Nanobody variants against a Methanomicrobiales plasmid stabilization protein

The target is a plasmid stabilization protein from Methanomicrobiales: MTYTLFWTRRSEKDLAKLSADQADRIVTKIESIADDPHRTAEPCEGYPWYHQRVGKYRAVLTIDDTDLKIWVLKVGLRKNVYDR

The starting nanobody, numbered sequentially along its chain, is: EVQLVESGGRLVRTGGSLRLSCAASGYLSENDAMGWFRQAPGKEREVVAAIFWGIPFTWYADSVKGRFTISRDNAKNTVYLQMNSLKPEDTAVYYCARIDFDSDDFDPRKFFDYWGQGTQVTVSS

Co-folded model of the target and the binder:
């Protein structure tokens, strides 16, 4: 089943700060997970959201399994590539 | 600045019901969410429920699904947690928090801004 992907105003603003090429890579990657987001998106255990790594960036997103919706809440640089 | 005031915690019997309130002062953006978390004696804090302002999404921890309902009243800038079928395991201090996605931090523990002292819920047998 394919999830429908939505972007909040914050996440759109985040993409607008990036180069067109980088924003396109992020959008393309997140679109690619919509068929099975639980396979690659990492849950923040005990919290309402997931994150998806895209190169040096990450996206914070919700996954609604009932309505098959993904909301991308924000996008930004991974400040700590070794954070667990 | 935003201030959060929790209220409604008290002693109730197993199987009882209770509604907690969290009044927020100030403006909540469409990217914000509000959540309840709790800390039981000897346990770490856990997120119980969350409601998002700008998207149609609510979330519940597995331990409370079907028993707790989070809701909001935008006119009063207030979030509620309706707790039904209470169990002794629900005994905890309950905290309201704003979940702030506008910061540049991506540590989920730092998304929560809490300003209240919490409200004690005690469920007796």
């Amino acid at each position: 089943m394919t999830y429908t992907l939505f972007w909040t105003r914050r996440s759109e603003k985040d993409l607008a700060k990036l180069s067109a090429d980088q924003a396109d890579r992020i959008v393309t990657k997140i679109e690619s997970i919509a068929d099975d987001p639980h396979r690659t998106a990492e849950p923040c255990e005990g919290y309402p959201w997931y994150h998806q790594r895209v190169g040096k960036y990450r996206a914070v997103l919700t996954i609604d399994d009932t309505d098959l919706k993904i909301w991308v809440l924000k996008v930004g640089l991974r400040k700590n590539v070794y954070d667990r | 600045e935003v201030q959060l005031v929790e209220s409604g915690g008290r002693l109730v019997r197993t199987g009882g019901s209770l509604r907690l309130s969290c009044a927020a002062s100030g403006y909540l953006s469409e990217n914000d969410a509000m959540g309840w978390f709790r800390q039981a004696p000897g346990k770490e804090r856990e997120v119980v429920a969350a409601i998002f302002w700008g998207i149609p999404f609510t979330w519940y921890a597995d331990s409370v699904k079907g028993r707790f309902t989070i809701s909001r009243d935008n006119a009063k800038n207030t979030v509620y947690l309706q707790m039904n079928s209470l169990k002794p395991e629900d005994t905890a201090v309950y905290y309201c928090a704003r979940i702030d996605f506008d910061s540049d931090d991506f540590d989920p523990r730092k998304f929560f801004d809490y300003w209240g002292q919490g409200t004690q819920v005690t469920v007796s047998s």

Every structure and binding outcome here is predicted rather than measured.

The first mutant, p.Phe101Val/p.Asp102Ile in the binder's CDR3, is predicted to be harmless but no improvement. Valine still reaches target Leu73 but gives up the ring's packing against Trp49 and Lys74. Isoleucine trades the salt bridge to target Arg10 for a packing contact. The contacts do not explain why these losses are tolerated, and the starting design remains the parent sequence.

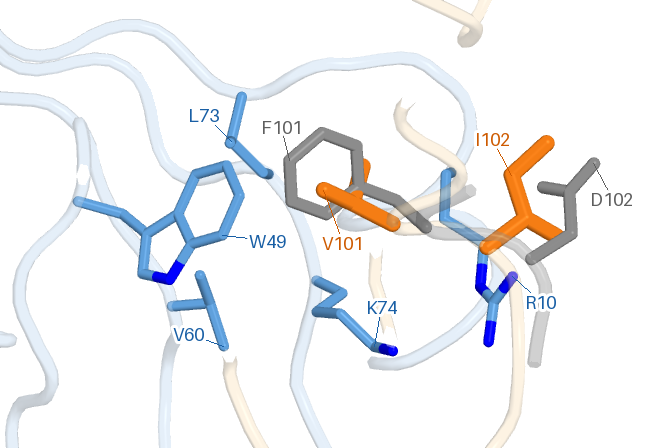
Substitutions p.Phe101Val/p.Asp102Ile near target Arg10, Trp49, Leu73 and Lys74, with old side chains gray, new ones orange and target residues blue. Here and below, any dashes link polar atoms that lie close in one sampled model; the discussion ignores those that don't recur across predictions.

With p.Asp105Ser, also in CDR3, the model finds binding about as likely as before. Both residues make a backbone hydrogen bond with target Lys74, so the negative charge appears dispensable.

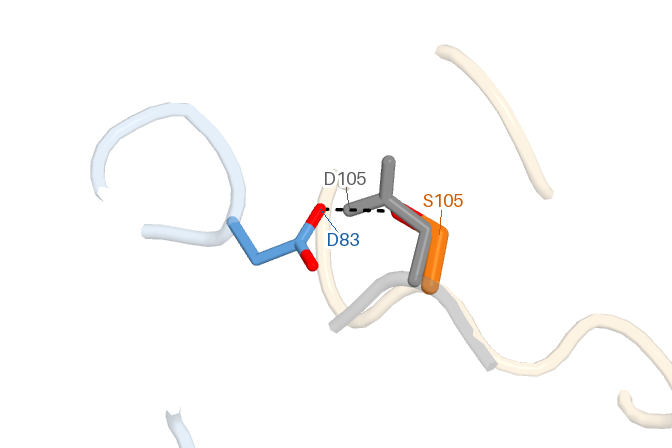
Substitution p.Asp105Ser, shown with target Asp83.

Nearby, p.Ser103Thr is predicted to be neutral. Threonine adds a methyl group and keeps the backbone hydrogen bonds with target Arg10 and Lys74, although binder Asp102 loses its own to Arg10.

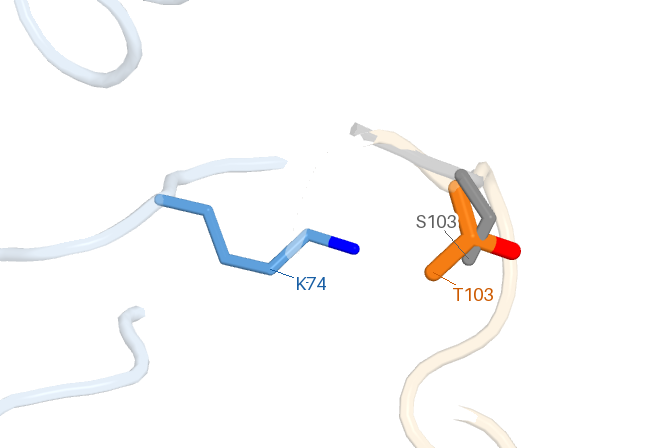
Substitution p.Ser103Thr beside target Lys74.

The mutant p.Ile55Val/p.Asp102Tyr is less likely to bind, by the model. In CDR2, valine rests against target Trp71 as isoleucine does. Tyrosine only grazes target Arg10, losing both the salt bridge and the backbone hydrogen bond. Ile102 also lacked the salt bridge but stayed against the arginine, so the fuller loss of contact may matter, though the shorter residue at 55 could contribute.

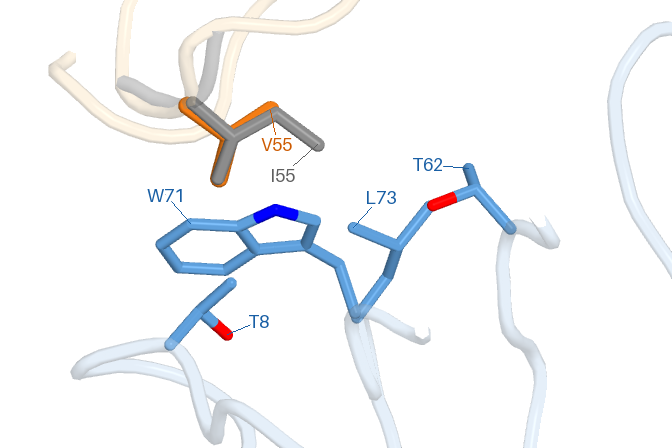
Substitution p.Ile55Val among target Thr8, Thr62, Trp71 and Leu73.

Combining p.Asp105Ser/p.Phe111Trp leaves predicted binding about where it was. Serine again preserves the backbone bond. The larger ring at 111 in CDR3 keeps its contacts with target Trp49 and Val60 and extends to Lys74, without evident benefit.

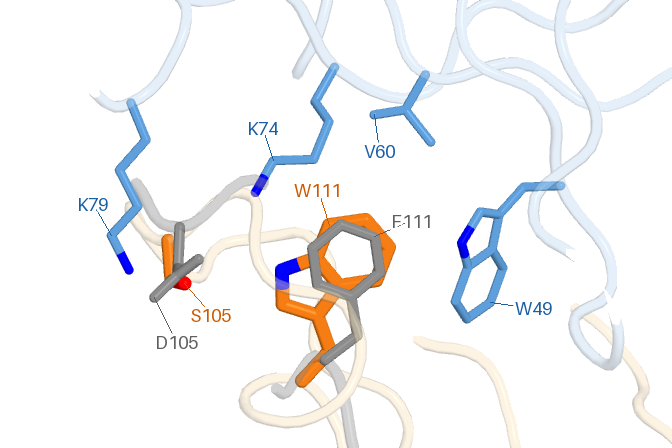
Substitutions p.Asp105Ser/p.Phe111Trp with target Trp49, Val60, Lys74 and Lys79.

The pair p.Asp32Asn/p.Phe111Leu is predicted to be helpful and becomes the parent sequence. Position 32, in CDR1, has no stable contact with the target as either residue. Leucine stays on target Trp49 but no longer reaches Val60, and binder Trp59 comes away from target Gly46. These contacts do not account for the gain, and neither substitution can be credited alone.

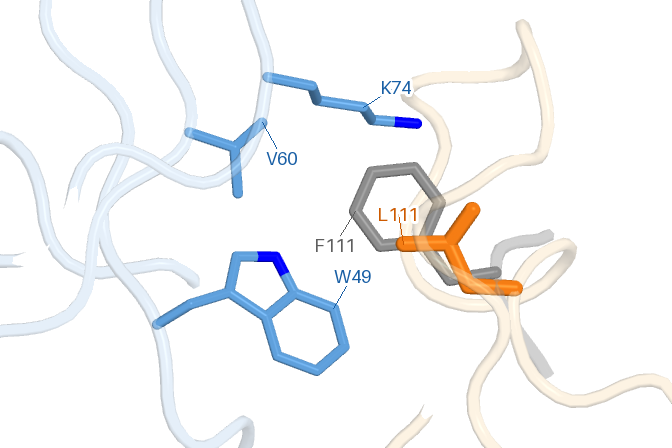
Substitution p.Phe111Leu near target Trp49, Val60 and Lys74.

In CDR2, p.Phe57Gly makes the nanobody far less likely to bind, by the model. In the parent sequence, the phenyl ring lies across target Thr62, Ile63 and Asp64, all in a strand. Glycine holds none of them, and binder Phe101 also loses a backbone hydrogen bond to target Arg10. Uncovering that strand is the likely cost, perhaps along with glycine's extra flexibility.

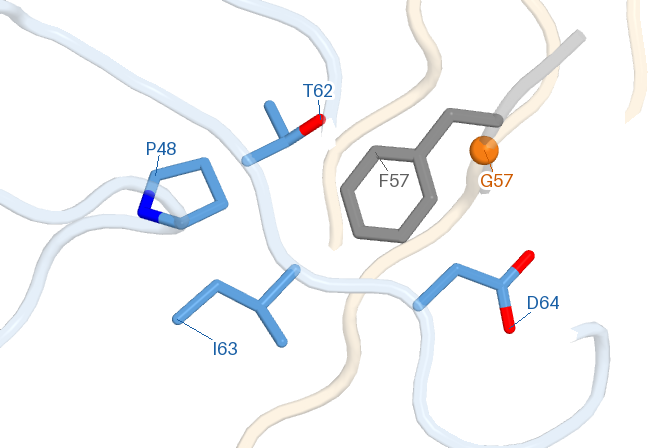
Substitution p.Phe57Gly with target Pro48, Thr62, Ile63 and Asp64.

In CDR3, p.Ile99Ala makes binding more likely, by the model, and is carried forward. Alanine still touches target Trp49. Meanwhile the binder's framework residues Phe37 and Val47 gain contacts with target Tyr47 and Gly46, respectively, and binder Phe101 meets target Lys74. Binder Asp104 loses a salt bridge to target Arg10. The smaller side chain plausibly lets the surrounding surfaces settle closer together.

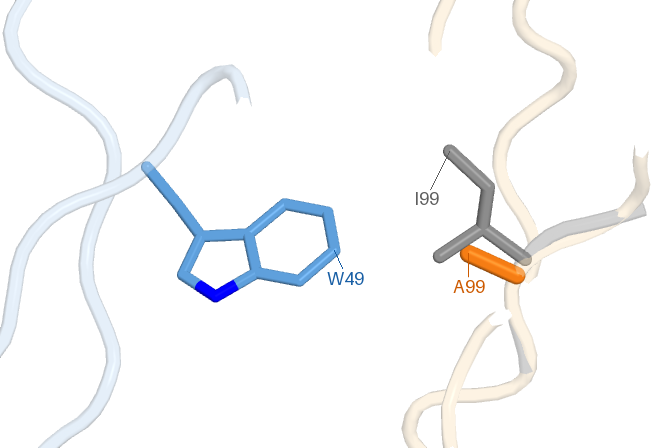
Substitution p.Ile99Ala beside target Trp49.

The prediction for p.Ser103Asn is essentially no change. Asparagine keeps the backbone hydrogen bond with target Lys74. The salt bridge between binder Asp104 and target Arg10 returns without an advantage, suggesting that it counts for little.

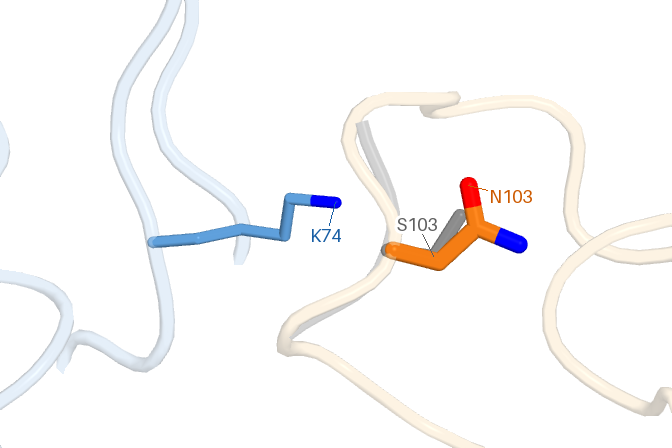
Substitution p.Ser103Asn next to target Lys74.

Two CDR2 substitutions together, p.Phe57Lys/p.Trp59Val, are predicted to be harmful. Lysine forms a salt bridge with target Asp64, hydrogen bonds to the Ile63 backbone and touches Trp71, but abandons Thr62. Valine retains tryptophan's contact with target Pro48. Further away, binder Phe106 and Pro108 lose target Val60 and Tyr47, respectively. The new polar contacts apparently fail to make up for removing two aromatic rings, whose separate contributions are unknown.

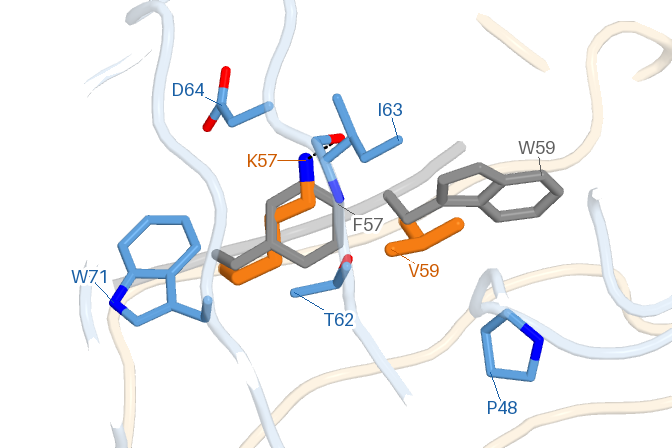
Substitutions p.Phe57Lys/p.Trp59Val among target Pro48, Thr62, Ile63, Asp64 and Trp71.

By the model, p.Ser103Asp/p.Pro108Met is less likely to bind than the parent sequence. Aspartate preserves the backbone bond with target Lys74. Methionine keeps target Cys44 and Trp49 and reaches His51 and Val60, but leaves Tyr47. Proline's rigid ring may help shape CDR3 against this aromatic patch, although the added charge at 103 could also be responsible.

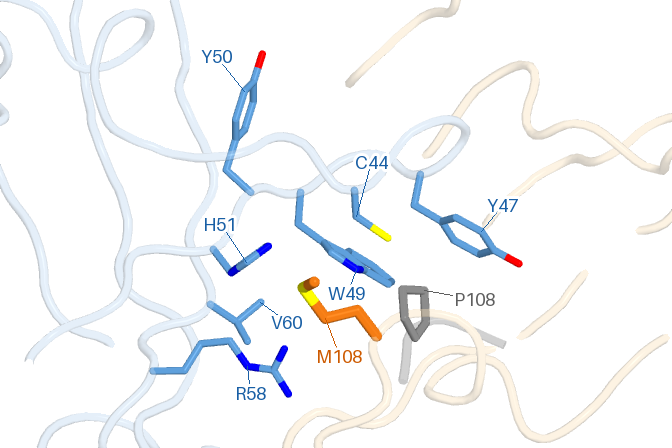
Substitution p.Pro108Met with target Cys44, Tyr47, Trp49, His51 and Val60.

The mutant p.Phe52Gly/p.Ser103Asn is predicted to be harmless, with no gain to carry forward. Glycine removes this CDR2 position's packing against target Thr62 and Leu73, while asparagine adds hydrogen bonding to target Arg10 and Lys74. Binder Ile55 and Phe57 pick up target Thr8 and Trp49, respectively, so new contacts may offset the missing ring.

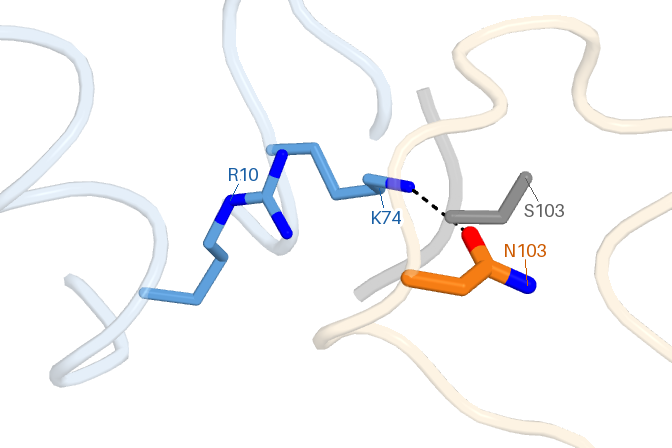
Substitution p.Ser103Asn with target Arg10 and Lys74.

With p.Asn31Arg/p.Asp104Glu, in CDR1 and CDR3, modelled binding is no more or less likely. Asparagine only brushes target Thr8 and Arg10, and aspartate only brushes Arg10 and Lys74. Neither longer replacement finds a lasting partner, as fits positions at the edge of the interface.

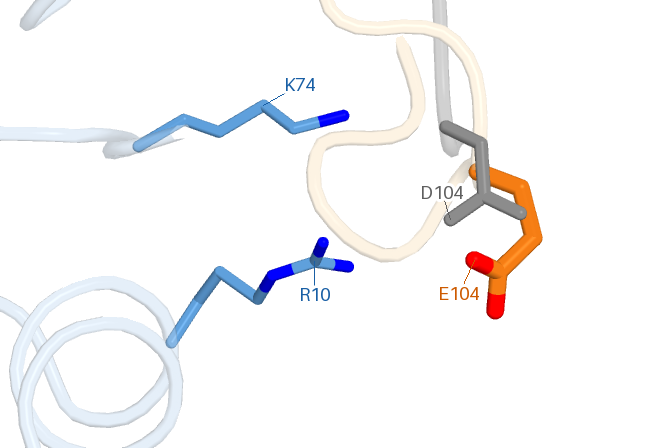
Substitution p.Asp104Glu near target Arg10 and Lys74.

The single substitution p.Asp105Gln comes out neutral in the prediction. Glutamine makes the same backbone hydrogen bond with target Lys74 as aspartate and serine, which again suggests that this contact depends little on the side chain.

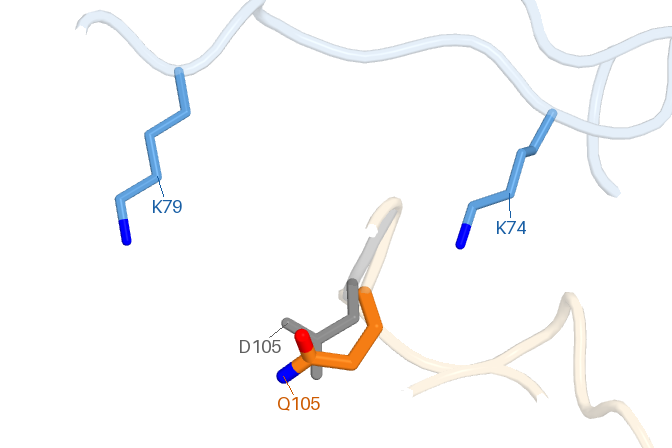
Substitution p.Asp105Gln with target Lys74 and Lys79.

The combination p.Ser103Arg/p.Asp105Ser is predicted to be helpful and becomes the parent sequence. Both positions keep their backbone bonds with target Lys74. Binder Phe101 gains one too, and binder Asn31 and Phe52 settle against target Arg10 and Trp49, respectively. In exchange, binder Asp102 loses its backbone bond to Arg10, and binder Phe106 leaves target Val75. The loop becomes less acidic, but arginine makes no salt bridge that would explain the gain. Ser105 was neutral in an earlier background, so the benefit may come from Arg103 or from the pairing.

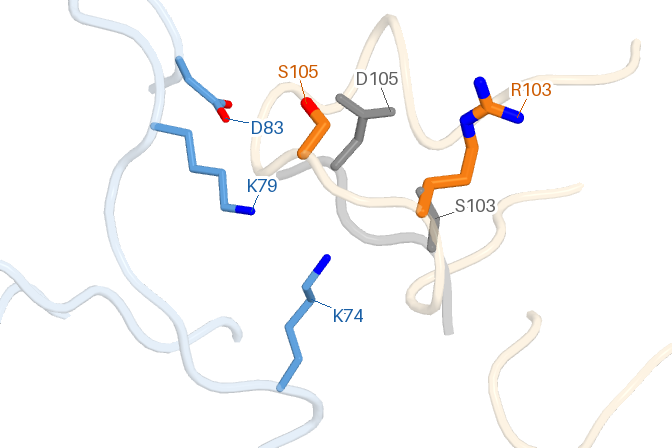
Substitutions p.Ser103Arg/p.Asp105Ser with target Lys74, Lys79 and Asp83.

Introducing p.Phe101Met/p.Pro108Tyr lowers the modelled likelihood of binding. Methionine keeps the backbone bonds and the packing against target Trp49 and Leu73, but loses that against Val60 and Lys74. Tyrosine retains target Tyr47 and Trp49 and adds Cys44, while binder Phe106 shifts its backbone bond from target His51 to Arg58. Both mutants lacking Pro108 fare worse, which hints at a role in loop shape, though neither isolates it.

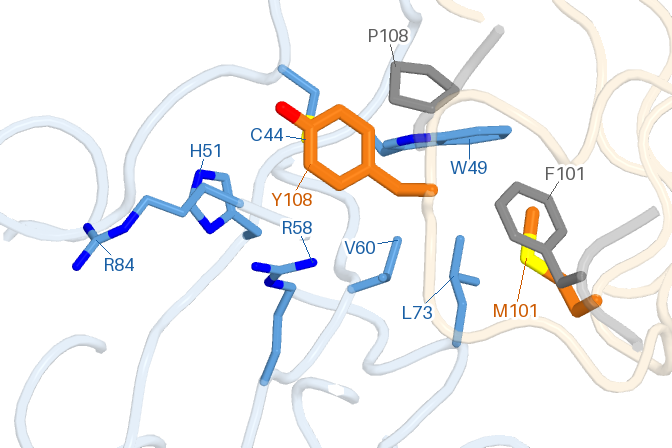
Substitutions p.Phe101Met/p.Pro108Tyr among target Cys44, Trp49, His51, Arg58, Val60 and Leu73.

The CDR3 mutant p.Phe101Trp/p.Phe112Gly is predicted to be very harmful. Tryptophan still lies against target Trp49 and Leu73 and now also Thr8 and Arg10, but the position's backbone bonds to Arg10 and Lys74 disappear. Glycine gives up the packing against target Tyr47 and Trp49, and binder Ser105 and Phe106 lose backbone bonds as well. A gap at 112, extra bulk at 101, or both may unseat the loop.

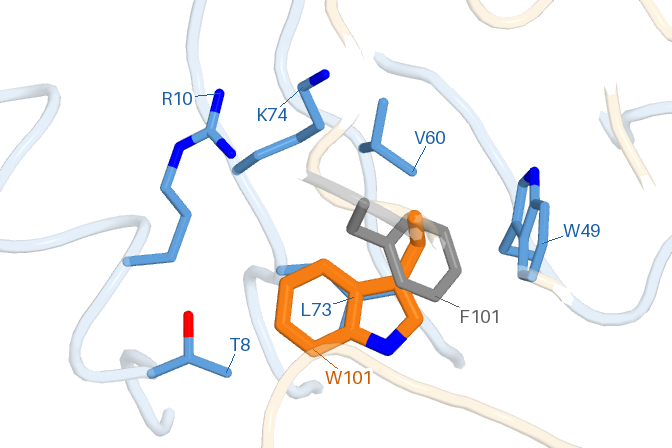
Substitution p.Phe101Trp among target Thr8, Arg10, Trp49, Leu73 and Lys74.

The best design overall carries p.Asp32Asn/p.Ile99Ala/p.Ser103Arg/p.Asp105Ser/p.Phe111Leu. By the model, it is far more likely to bind than the starting nanobody, and its interface is predicted with confidence.

Its sequence is: EVQLVESGGRLVRTGGSLRLSCAASGYLSENNAMGWFRQAPGKEREVVAAIFWGIPFTWYADSVKGRFTISRDNAKNTVYLQMNSLKPEDTAVYYCARADFDRDSFDPRKLFDYWGQGTQVTVSS

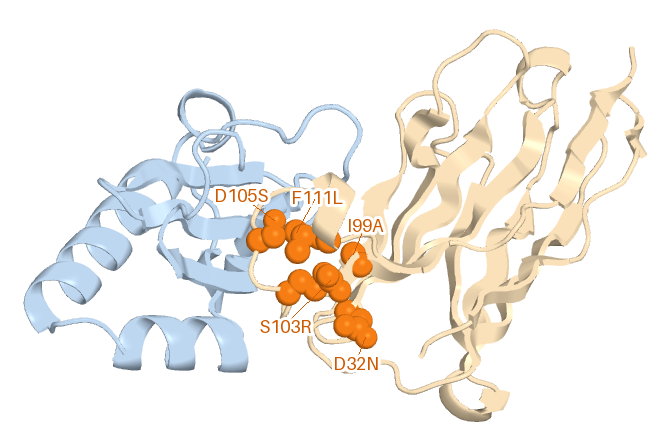
The final complex, with the target pale blue, the binder pale orange and side chains that differ from the start as orange spheres.

For this target, the predictions favor a hydrophobic surface that covers its Tyr47, Pro48 and Trp49 loop and the neighboring strands. The clearest case is binder Phe57, lying across target Thr62 to Asp64. Binder Pro108 and Phe112, against target Tyr47 and Trp49, also look worth keeping, though that evidence comes from double mutants. Binder Phe101 and Phe106 extend the packing over target Val60 and Lys74. More bulk is not always favored: beside target Trp49, alanine outperforms isoleucine at binder position 99, and leucine suffices at 111.

Along the polar edge, the predictions favor keeping CDR3's backbone hydrogen bonds to target Lys74, with binder residue 102 in contact with target Arg10. Binder positions 103 and 105 accept several polar side chains, with arginine and serine the best pair tried. The models argue against glycine at 57 and, less directly, against glycine at 112, a large residue in place of Pro108, or exchanging the aromatic pair at 57 and 59 for lysine and valine, even when that adds a salt bridge.